Designing a minibinder against a bacterial VOC domain-containing protein

Target sequence: MSASVDPIPEGRHGVIPYIAVAGGVAAIDFYKKAFGATEVFSMQEPGGRIGHAELLIGGNPFYLSDEFPEMDVRGPLAVGGTPVMLHLYVEDVDAVVQRAVGEGATILRPVEDQFYGDRGGKVRDPFGHVWWIATHKEDVSPEELRLRAERLFGGA

Starting binder: SDDDDDDDNMVTYYLNLSDDEDDEESRLTIRIHKKYTKNHDPKVKEELKEIKEAAKKLGLTTEEFFFFARQAMAAFMPRLQALVAKEEAASQ

Folding the sequences together gives this model.
């Protein structure tokens, strides 16, 4: 008999987001189209709700389910917001945000070059979840960062 | 829809507690990416059969079955993914 199992399964290291959405089938489709997600597997109950789905977003595990109000599982639209911002690095933030908006996301902050070397913006997806989407553009030295910060925040 | 690659990249399985295969009220629809099933379809089918038999032995209600099957599949999928990863590494 095998002695033991790996307490952290392969590919499951670290924090895995598990979100609730109103309309799990539509959400899986959105994340595939907008963020290039790969659907690993999903389980749909009679009546159409997704009981559990596992995706890869940016190569990392990402879980979701439909809302199950009877089990006190609710998404951002049902509770009126979310305190969480999901941070996603992508190869081309302009293209990803354009696709996300085309699939129904709302821009909360327009994509622009940030003083710290990323190009990024913020969107709310159609299910109410908030994403900071960024492309790393340059490594900014501490001295250059200080100079940029002085120019940006040093005046009134 | 026509030849959408994401929809065409999934294999659909059904898992039903009822002996009546047409009983849609207790039927779970399970989609798994072809990357993980292409050489392992019999393994997935055997796992589903074992899940169904275990649920029947426990005398589960429909709601209990949905929960049980989710846990069983969530435990199975990392093993399947690990198997595929080892095969990819061995093939270089």
């Amino acid at each position: 008999m095998s002695a033991s199992v790996d307490p952290i399964p392969e590919g499951r290291h670290g924090v895995i987001p598990y979100i609730a959405v109103a309309g799990g089938v539509a959400a899986i489709d959105f994340y595939k189209k907008a963020f290039g997600a790969t659907e690993v597997f999903s389980m749909q109950e009679p009546g159409g709700r997704i009981g559990h789905a596992e995706l890869l977003i940016g190569g990392n595990p990402f879980y979701l389910s439909d809302e199950f109000p009877e089990m006190d599982v609710r998404g951002p639209l049902a509770v009126g917001g979310t305190p969480v911002m999901l941070h996603l690095y992508v190869e081309d933030v302009d293209a990803v945000v354009q696709r996300a908006v085309g699939e129904g996301a709302t821009i909360l902050r327009p994509v622009e070059d940030q003083f710290y070397g990323d190009r990024g913006g913020k969107v709310r997806d159609p299910f109410g979840h908030v994403w900071w989407i960024a492309t790393h553009k340059e490594d900014v030295s501490p001295e250059e960062l200080r100079l940029r910060a002085e120019r940006l925040f040093g005046g009134a | 829809s026509d030849d959408d690659d994401d929809d065409d990249n999934m294999v659909t399985y059904y898992l039903n507690l009822s002996d009546d295969e047409d009983d849609e009220e207790s039927r779970l629809t399970i989609r798994i990416h072809k990357k993980y099933t292409k050489n392992h379809d019999p393994k997935v089918k055997e796992e589903l059969k074992e899940i169904k038999e275990a649920a029947k032995k426990l005398g589960l209600t429909t709601e209990e079955f949905f929960f049980f099957a989710r846990q069983a599949m969530a435990a199975f999928m990392p093993r399947l993914q690990a198997l595929v990863a080892k095969e990819e590494a061995a093939s270089q």

All structures here, and all verdicts on whether a swap strengthens, weakens or preserves binding, are computed rather than measured.

1. What do D4V and K86R together do to affinity for the target? Prediction: they leave it about the same. Neither binder position, one in a loop and one in helix 2, holds a steady target contact before or after. Binder Asp6 gains a salt bridge to target Lys32, to no clear benefit, and the starting design remains the baseline.

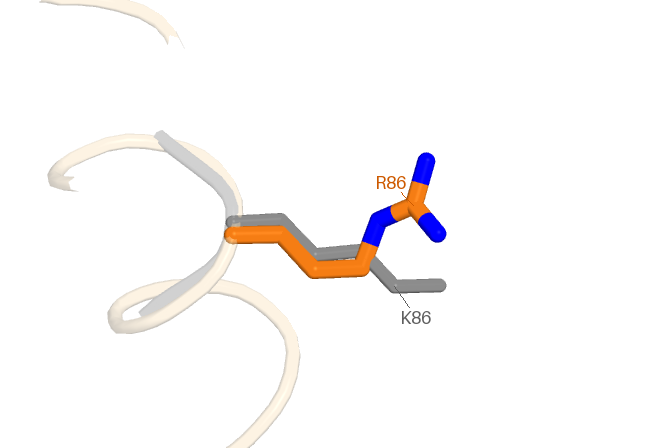
Close-up of K86R, with the old side chain gray and the new one orange; target residues, blue in these views, are too distant to appear here. Throughout, dashed lines are the polar contacts of just the one model drawn; a bond that most other predictions lack is treated as absent in the text.

2. What is L28V, in the binder's strand 2, likely to do to binding? Prediction: likely very little. Leucine rests against target Glu45, while the shorter valine meets target Met43 instead. One contact may simply compensate for the other. The baseline keeps Leu28.

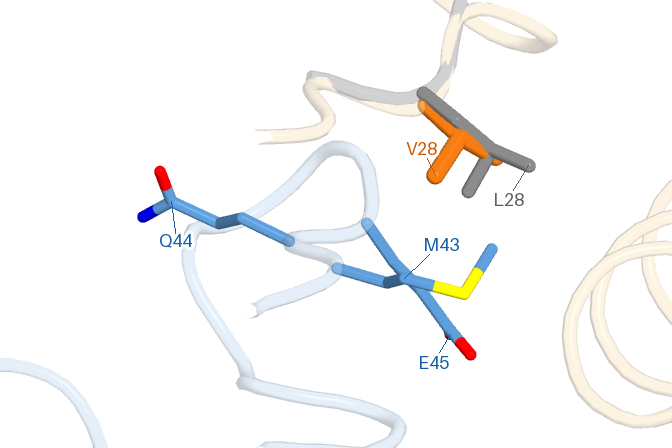
L28V beside target Met43, Gln44 and Glu45.

3. Is A72K, in helix 2, expected to enhance or reduce affinity? Prediction: enhance it. Neither alanine nor lysine steadily touches the target, although binder Pro78 now reaches target Pro9. The effect may be indirect, perhaps through added positive charge on an acidic binder, but the contacts do not settle it. This variant becomes the baseline.

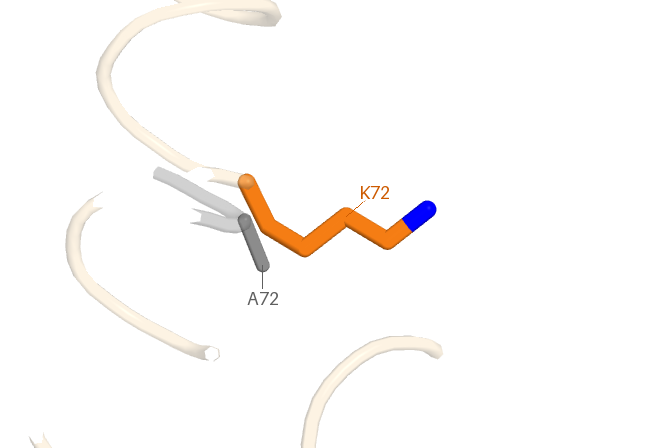
A72K, with no target residue near enough to draw.

4. What does H33N, in strand 2, do to affinity? Prediction: it stays roughly level. Histidine packs against target Thr38 and Val40. Asparagine gives up Thr38 and adds a hydrogen bond to the backbone of target Glu39. Both side chains allow the backbone hydrogen bond and packing with Val40, which may be what matters most. His33 stays.

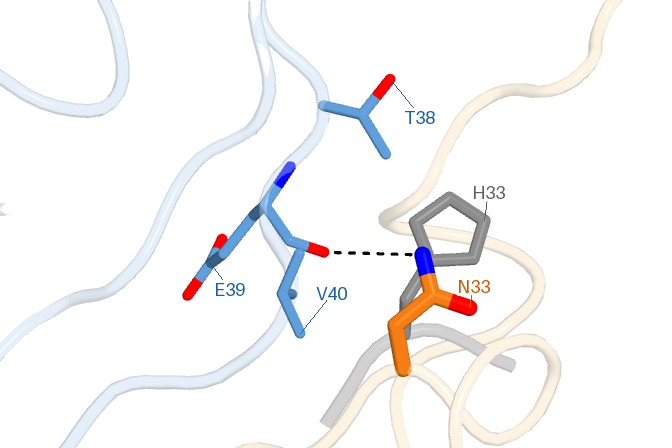
H33N with target Thr38, Glu39 and Val40.

5. What are I30F and I32Y, both in strand 2, likely to do to binding? Prediction: likely diminish it sharply. Binder Ile30 lies against target Met43, and Ile32 against target Phe41. The new Phe30 reaches both, and Tyr32 keeps Phe41. Binder Leu28 gains contact with Met43 while binder Met73 loses it. The paired rings may crowd this hydrophobic patch, though neither can be blamed individually. Both swaps are dropped.

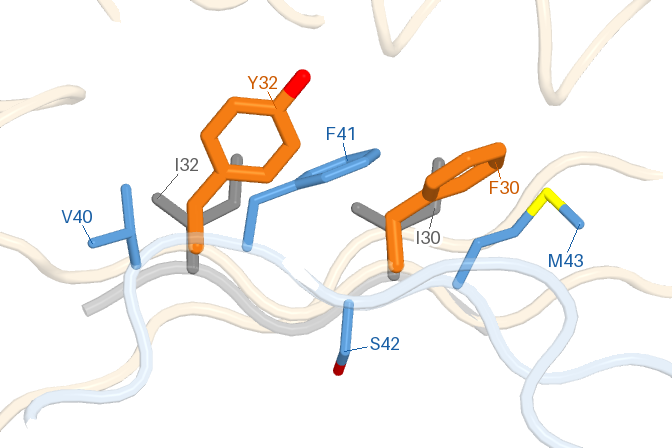
I30F and I32Y against target Val40, Phe41, Ser42 and Met43.

6. Are P42G and P78A together expected to enhance or reduce affinity? Prediction: enhance it. Binder position 42, in helix 1, has no steady target contact either way. In helix 2, Pro78 packs against target Pro9 and Arg12, which alanine only grazes. Proline cannot donate a backbone hydrogen bond, so removing it may relieve helical strain, though the credit cannot be divided between the swaps. Both join A72K in the baseline.

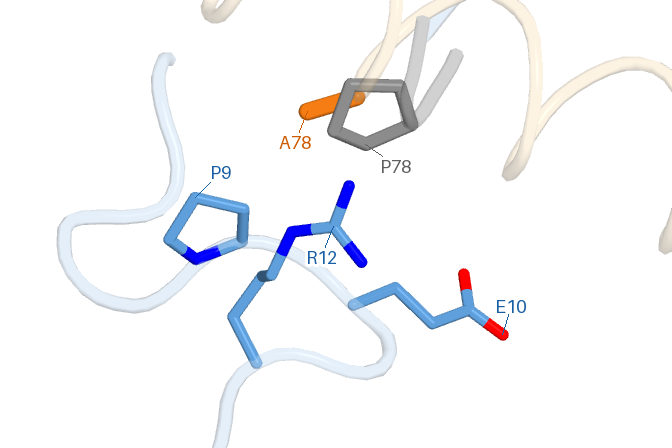
P78A near target Pro9, Glu10 and Arg12.

7. What do R31K and A74I do to affinity? Prediction: they leave it much as it was. In strand 2, Arg31 forms a salt bridge with target Glu39 but sits near the like charge of target Lys32. Lysine loses both interactions and keeps the backbone hydrogen bond to target Ser42. In helix 2, Ile74 packs against target His52, which alanine only brushed. Neither swap is carried forward.

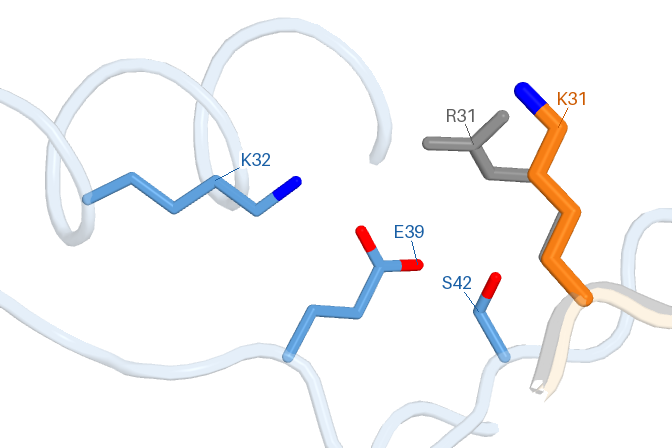
R31K with target Lys32, Glu39 and Ser42.

8. What are E24D and L28R likely to do to binding? Prediction: likely diminish it. Shortening the binder's loop residue 24 removes a faint touch on target Pro46. Arg28 keeps leucine's packing on target Glu45, adds a salt bridge to it and reaches Pro46. Meanwhile binder Phe66 leaves Pro46 for target Gly51, Phe68 and Met71. That rearrangement may cost more than an exposed salt bridge returns. The baseline stands.

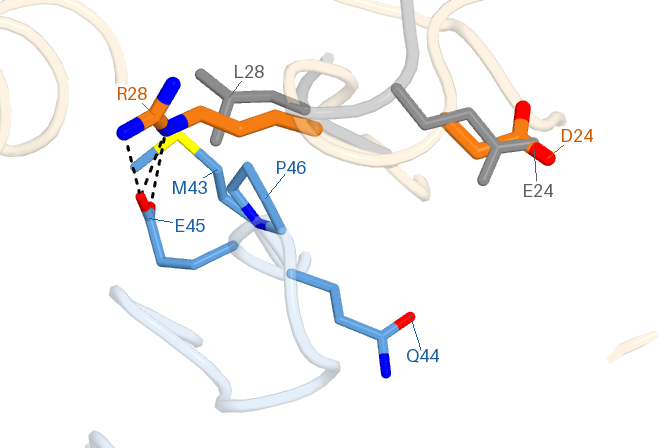
L28R and E24D near target Met43, Gln44, Glu45 and Pro46.

9. Are M10N and R31G expected to enhance or reduce affinity? Prediction: reduce it. In strand 1, Met10's packing on target Glu39 gives way to a hydrogen bond from asparagine. Gly31 keeps the backbone bond to target Ser42 but loses the salt bridge to Glu39. Variant 7 lost that bridge without evident harm, so likelier causes are the lost methionine packing or glycine's poor fit to a strand. Both swaps are discarded.

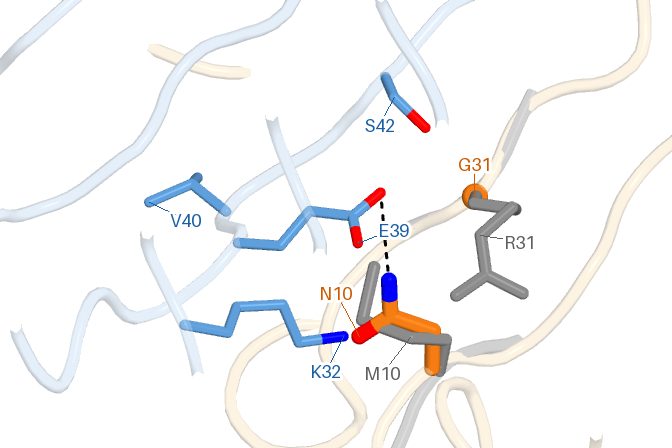
R31G and M10N with target Lys32, Glu39, Val40 and Ser42.

10. What do E24D and M77F do to affinity? Prediction: little changes. Loop residue 24 grazes target Pro46 in either form. In helix 2, Met77 packs on target Phe41, and phenylalanine extends that to target Val40 and Glu54. Binder Ile30 and Met73 also reach Phe41, but binder His33 loses target Thr38 and binder Gln81 loses Val40. Gains and losses may cancel, and the baseline is unchanged.

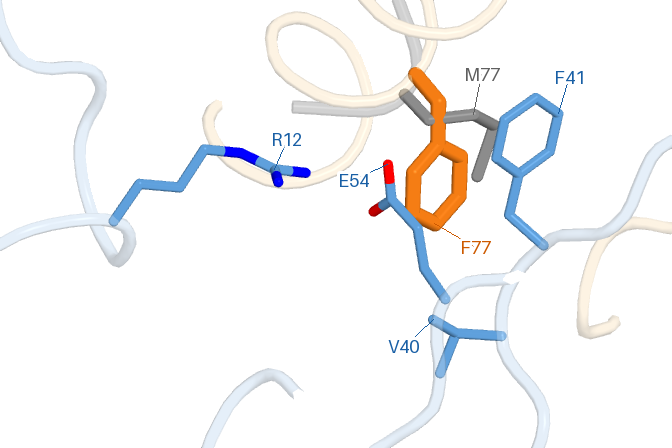
M77F among target Arg12, Val40, Phe41 and Glu54.

11. What is R31K alone likely to do to binding? Prediction: likely next to nothing. The backbone bond to target Ser42 again survives, while the attraction to target Glu39 and the repulsion from target Lys32 both disappear. These may offset each other, which would explain why the salt bridge is dispensable. The baseline retains Arg31.

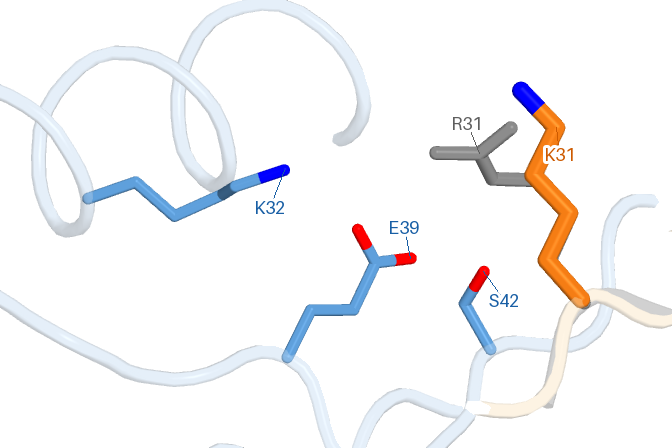
R31K alone, beside target Lys32, Glu39 and Ser42.

12. Is M77I expected to enhance or reduce affinity? Prediction: neither. Isoleucine packs on target Phe41 as methionine does, and binder Met73 joins in. Taken with variant 10, this suggests that hydrophobic side chains of quite different shapes can serve here. Met77 remains.

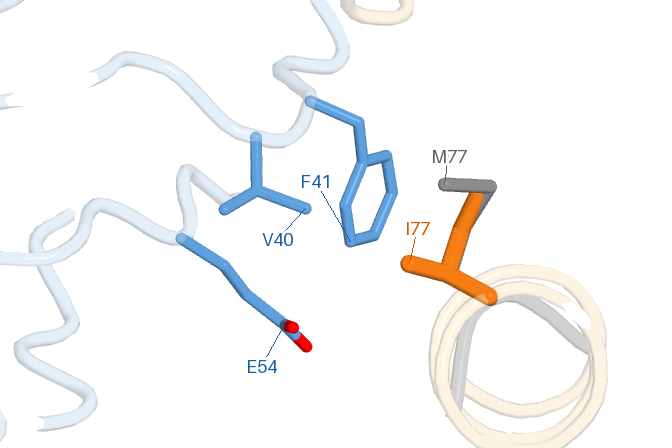
M77I facing target Val40, Phe41 and Glu54.

13. What does R70L, in helix 2, do to affinity? Prediction: it lowers it. Both side chains pack against target Met43, Gly51 and His52, but leucine cannot make arginine's hydrogen bond to the Gly51 backbone. Binder Leu28 also loses target Glu45, and binder Phe66 shifts from target Pro46 toward Gly51 and Phe68. Arginine's polar tip probably helps hold this end of the interface in place, and Arg70 stays.

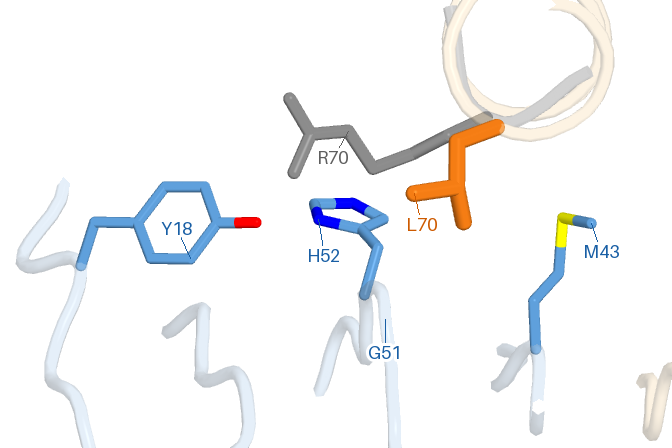
R70L with target Tyr18, Met43, Gly51 and His52.

14. What are I30K and M73W likely to do to binding? Prediction: likely diminish it greatly. In the baseline, Ile30 from strand 2 and Met73 from helix 2 both press on target Met43. The variant yields no reliable bound arrangement, so its contacts cannot be read. A charge in a hydrophobic patch, an oversized ring, or both could be responsible. Neither swap is kept.

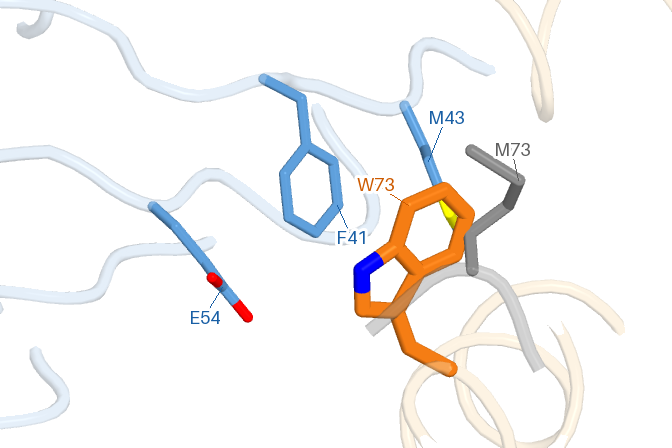
M73W near target Phe41, Met43 and Glu54.

15. Is A69H, in helix 2, expected to enhance or reduce affinity? Prediction: reduce it. Alanine only skims target Met43, whereas histidine packs against it, and binder Asp6 gains contact with target Lys32. The partly polar ring may fit poorly in a space that other binder side chains already surround. The baseline keeps Ala69.

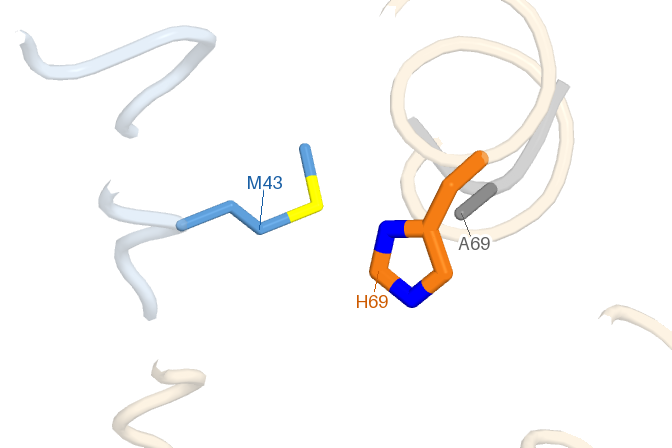
A69H next to target Met43.

16. What does A69W do to affinity? Prediction: it lowers it. Tryptophan also turns a light touch on target Met43 into full packing. Binder Leu28 gains target Pro46, while binder His33 loses target Thr38. Since histidine and the more hydrophobic tryptophan both fare worse, bulk is a likelier problem than polarity. Ala69 stays.

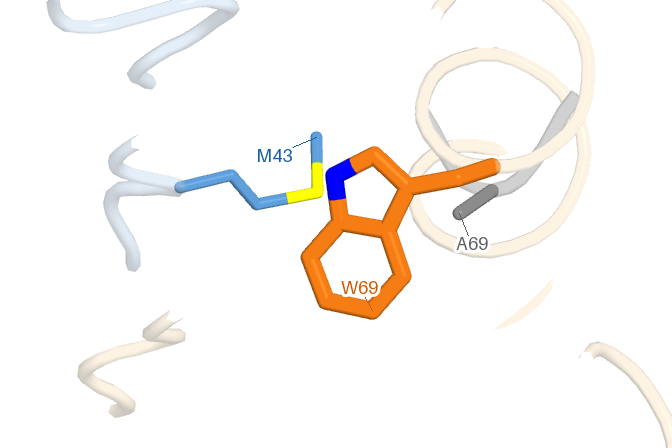
A69W next to target Met43.

17. What is I30F alone likely to do to binding? Prediction: likely little. As in variant 5, the ring adds target Phe41 to isoleucine's contact with target Met43, and binder Leu28 gains Met43 as binder Met73 loses it. Since this rearrangement is tolerated, the earlier sharp drop probably came from I32Y or from pairing the rings, although the baseline has since changed. Ile30 is retained.

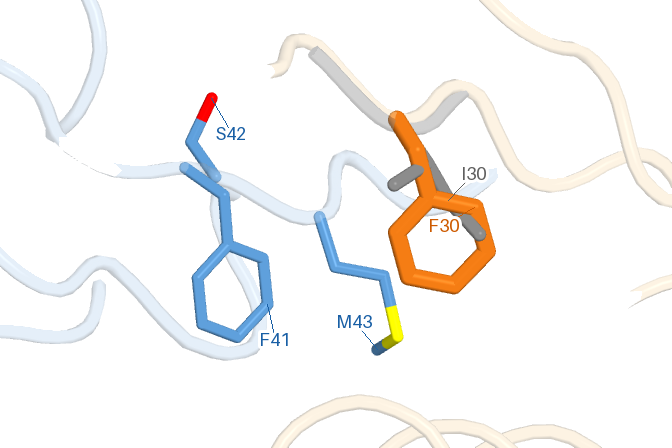
I30F with target Phe41, Ser42 and Met43.

The best design overall is variant 6, carrying P42G, A72K and P78A. It is predicted to bind far better than the start, with a confidently modelled interface.

Final binder: SDDDDDDDNMVTYYLNLSDDEDDEESRLTIRIHKKYTKNHDGKVKEELKEIKEAAKKLGLTTEEFFFFARQKMAAFMARLQALVAKEEAASQ

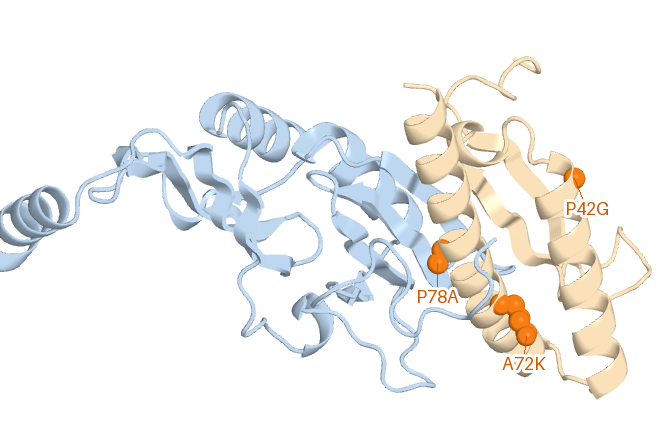
The final complex, with the target pale blue, the binder pale orange and the side chains that differ from the start as orange spheres.

The predictions favor a binder strand running along the target's strand, with backbone hydrogen bonds from binder Thr29, Arg31 and His33 to target Gln44, Ser42 and Val40. Lysine at 31 and asparagine at 33 are tolerated. Target Phe41 and Met43 appear to want hydrophobic cover, supplied by binder Ile30, Ile32, Met73 and Met77. Position 30 also accepts phenylalanine, and 77 accepts isoleucine or phenylalanine. Around this patch, the models favor a small residue at binder 69 and arginine at 70, bonded to the backbone of target Gly51.

The predictions argue against large rings at 69 and leucine at 70, and against the pairs I30F with I32Y, I30K with M73W, M10N with R31G, and E24D with L28R. Extra contacts alone are a poor guide: the predicted gains come from lysine at 72 and from replacing the helical prolines together, none of which gives the new side chain a firm target contact.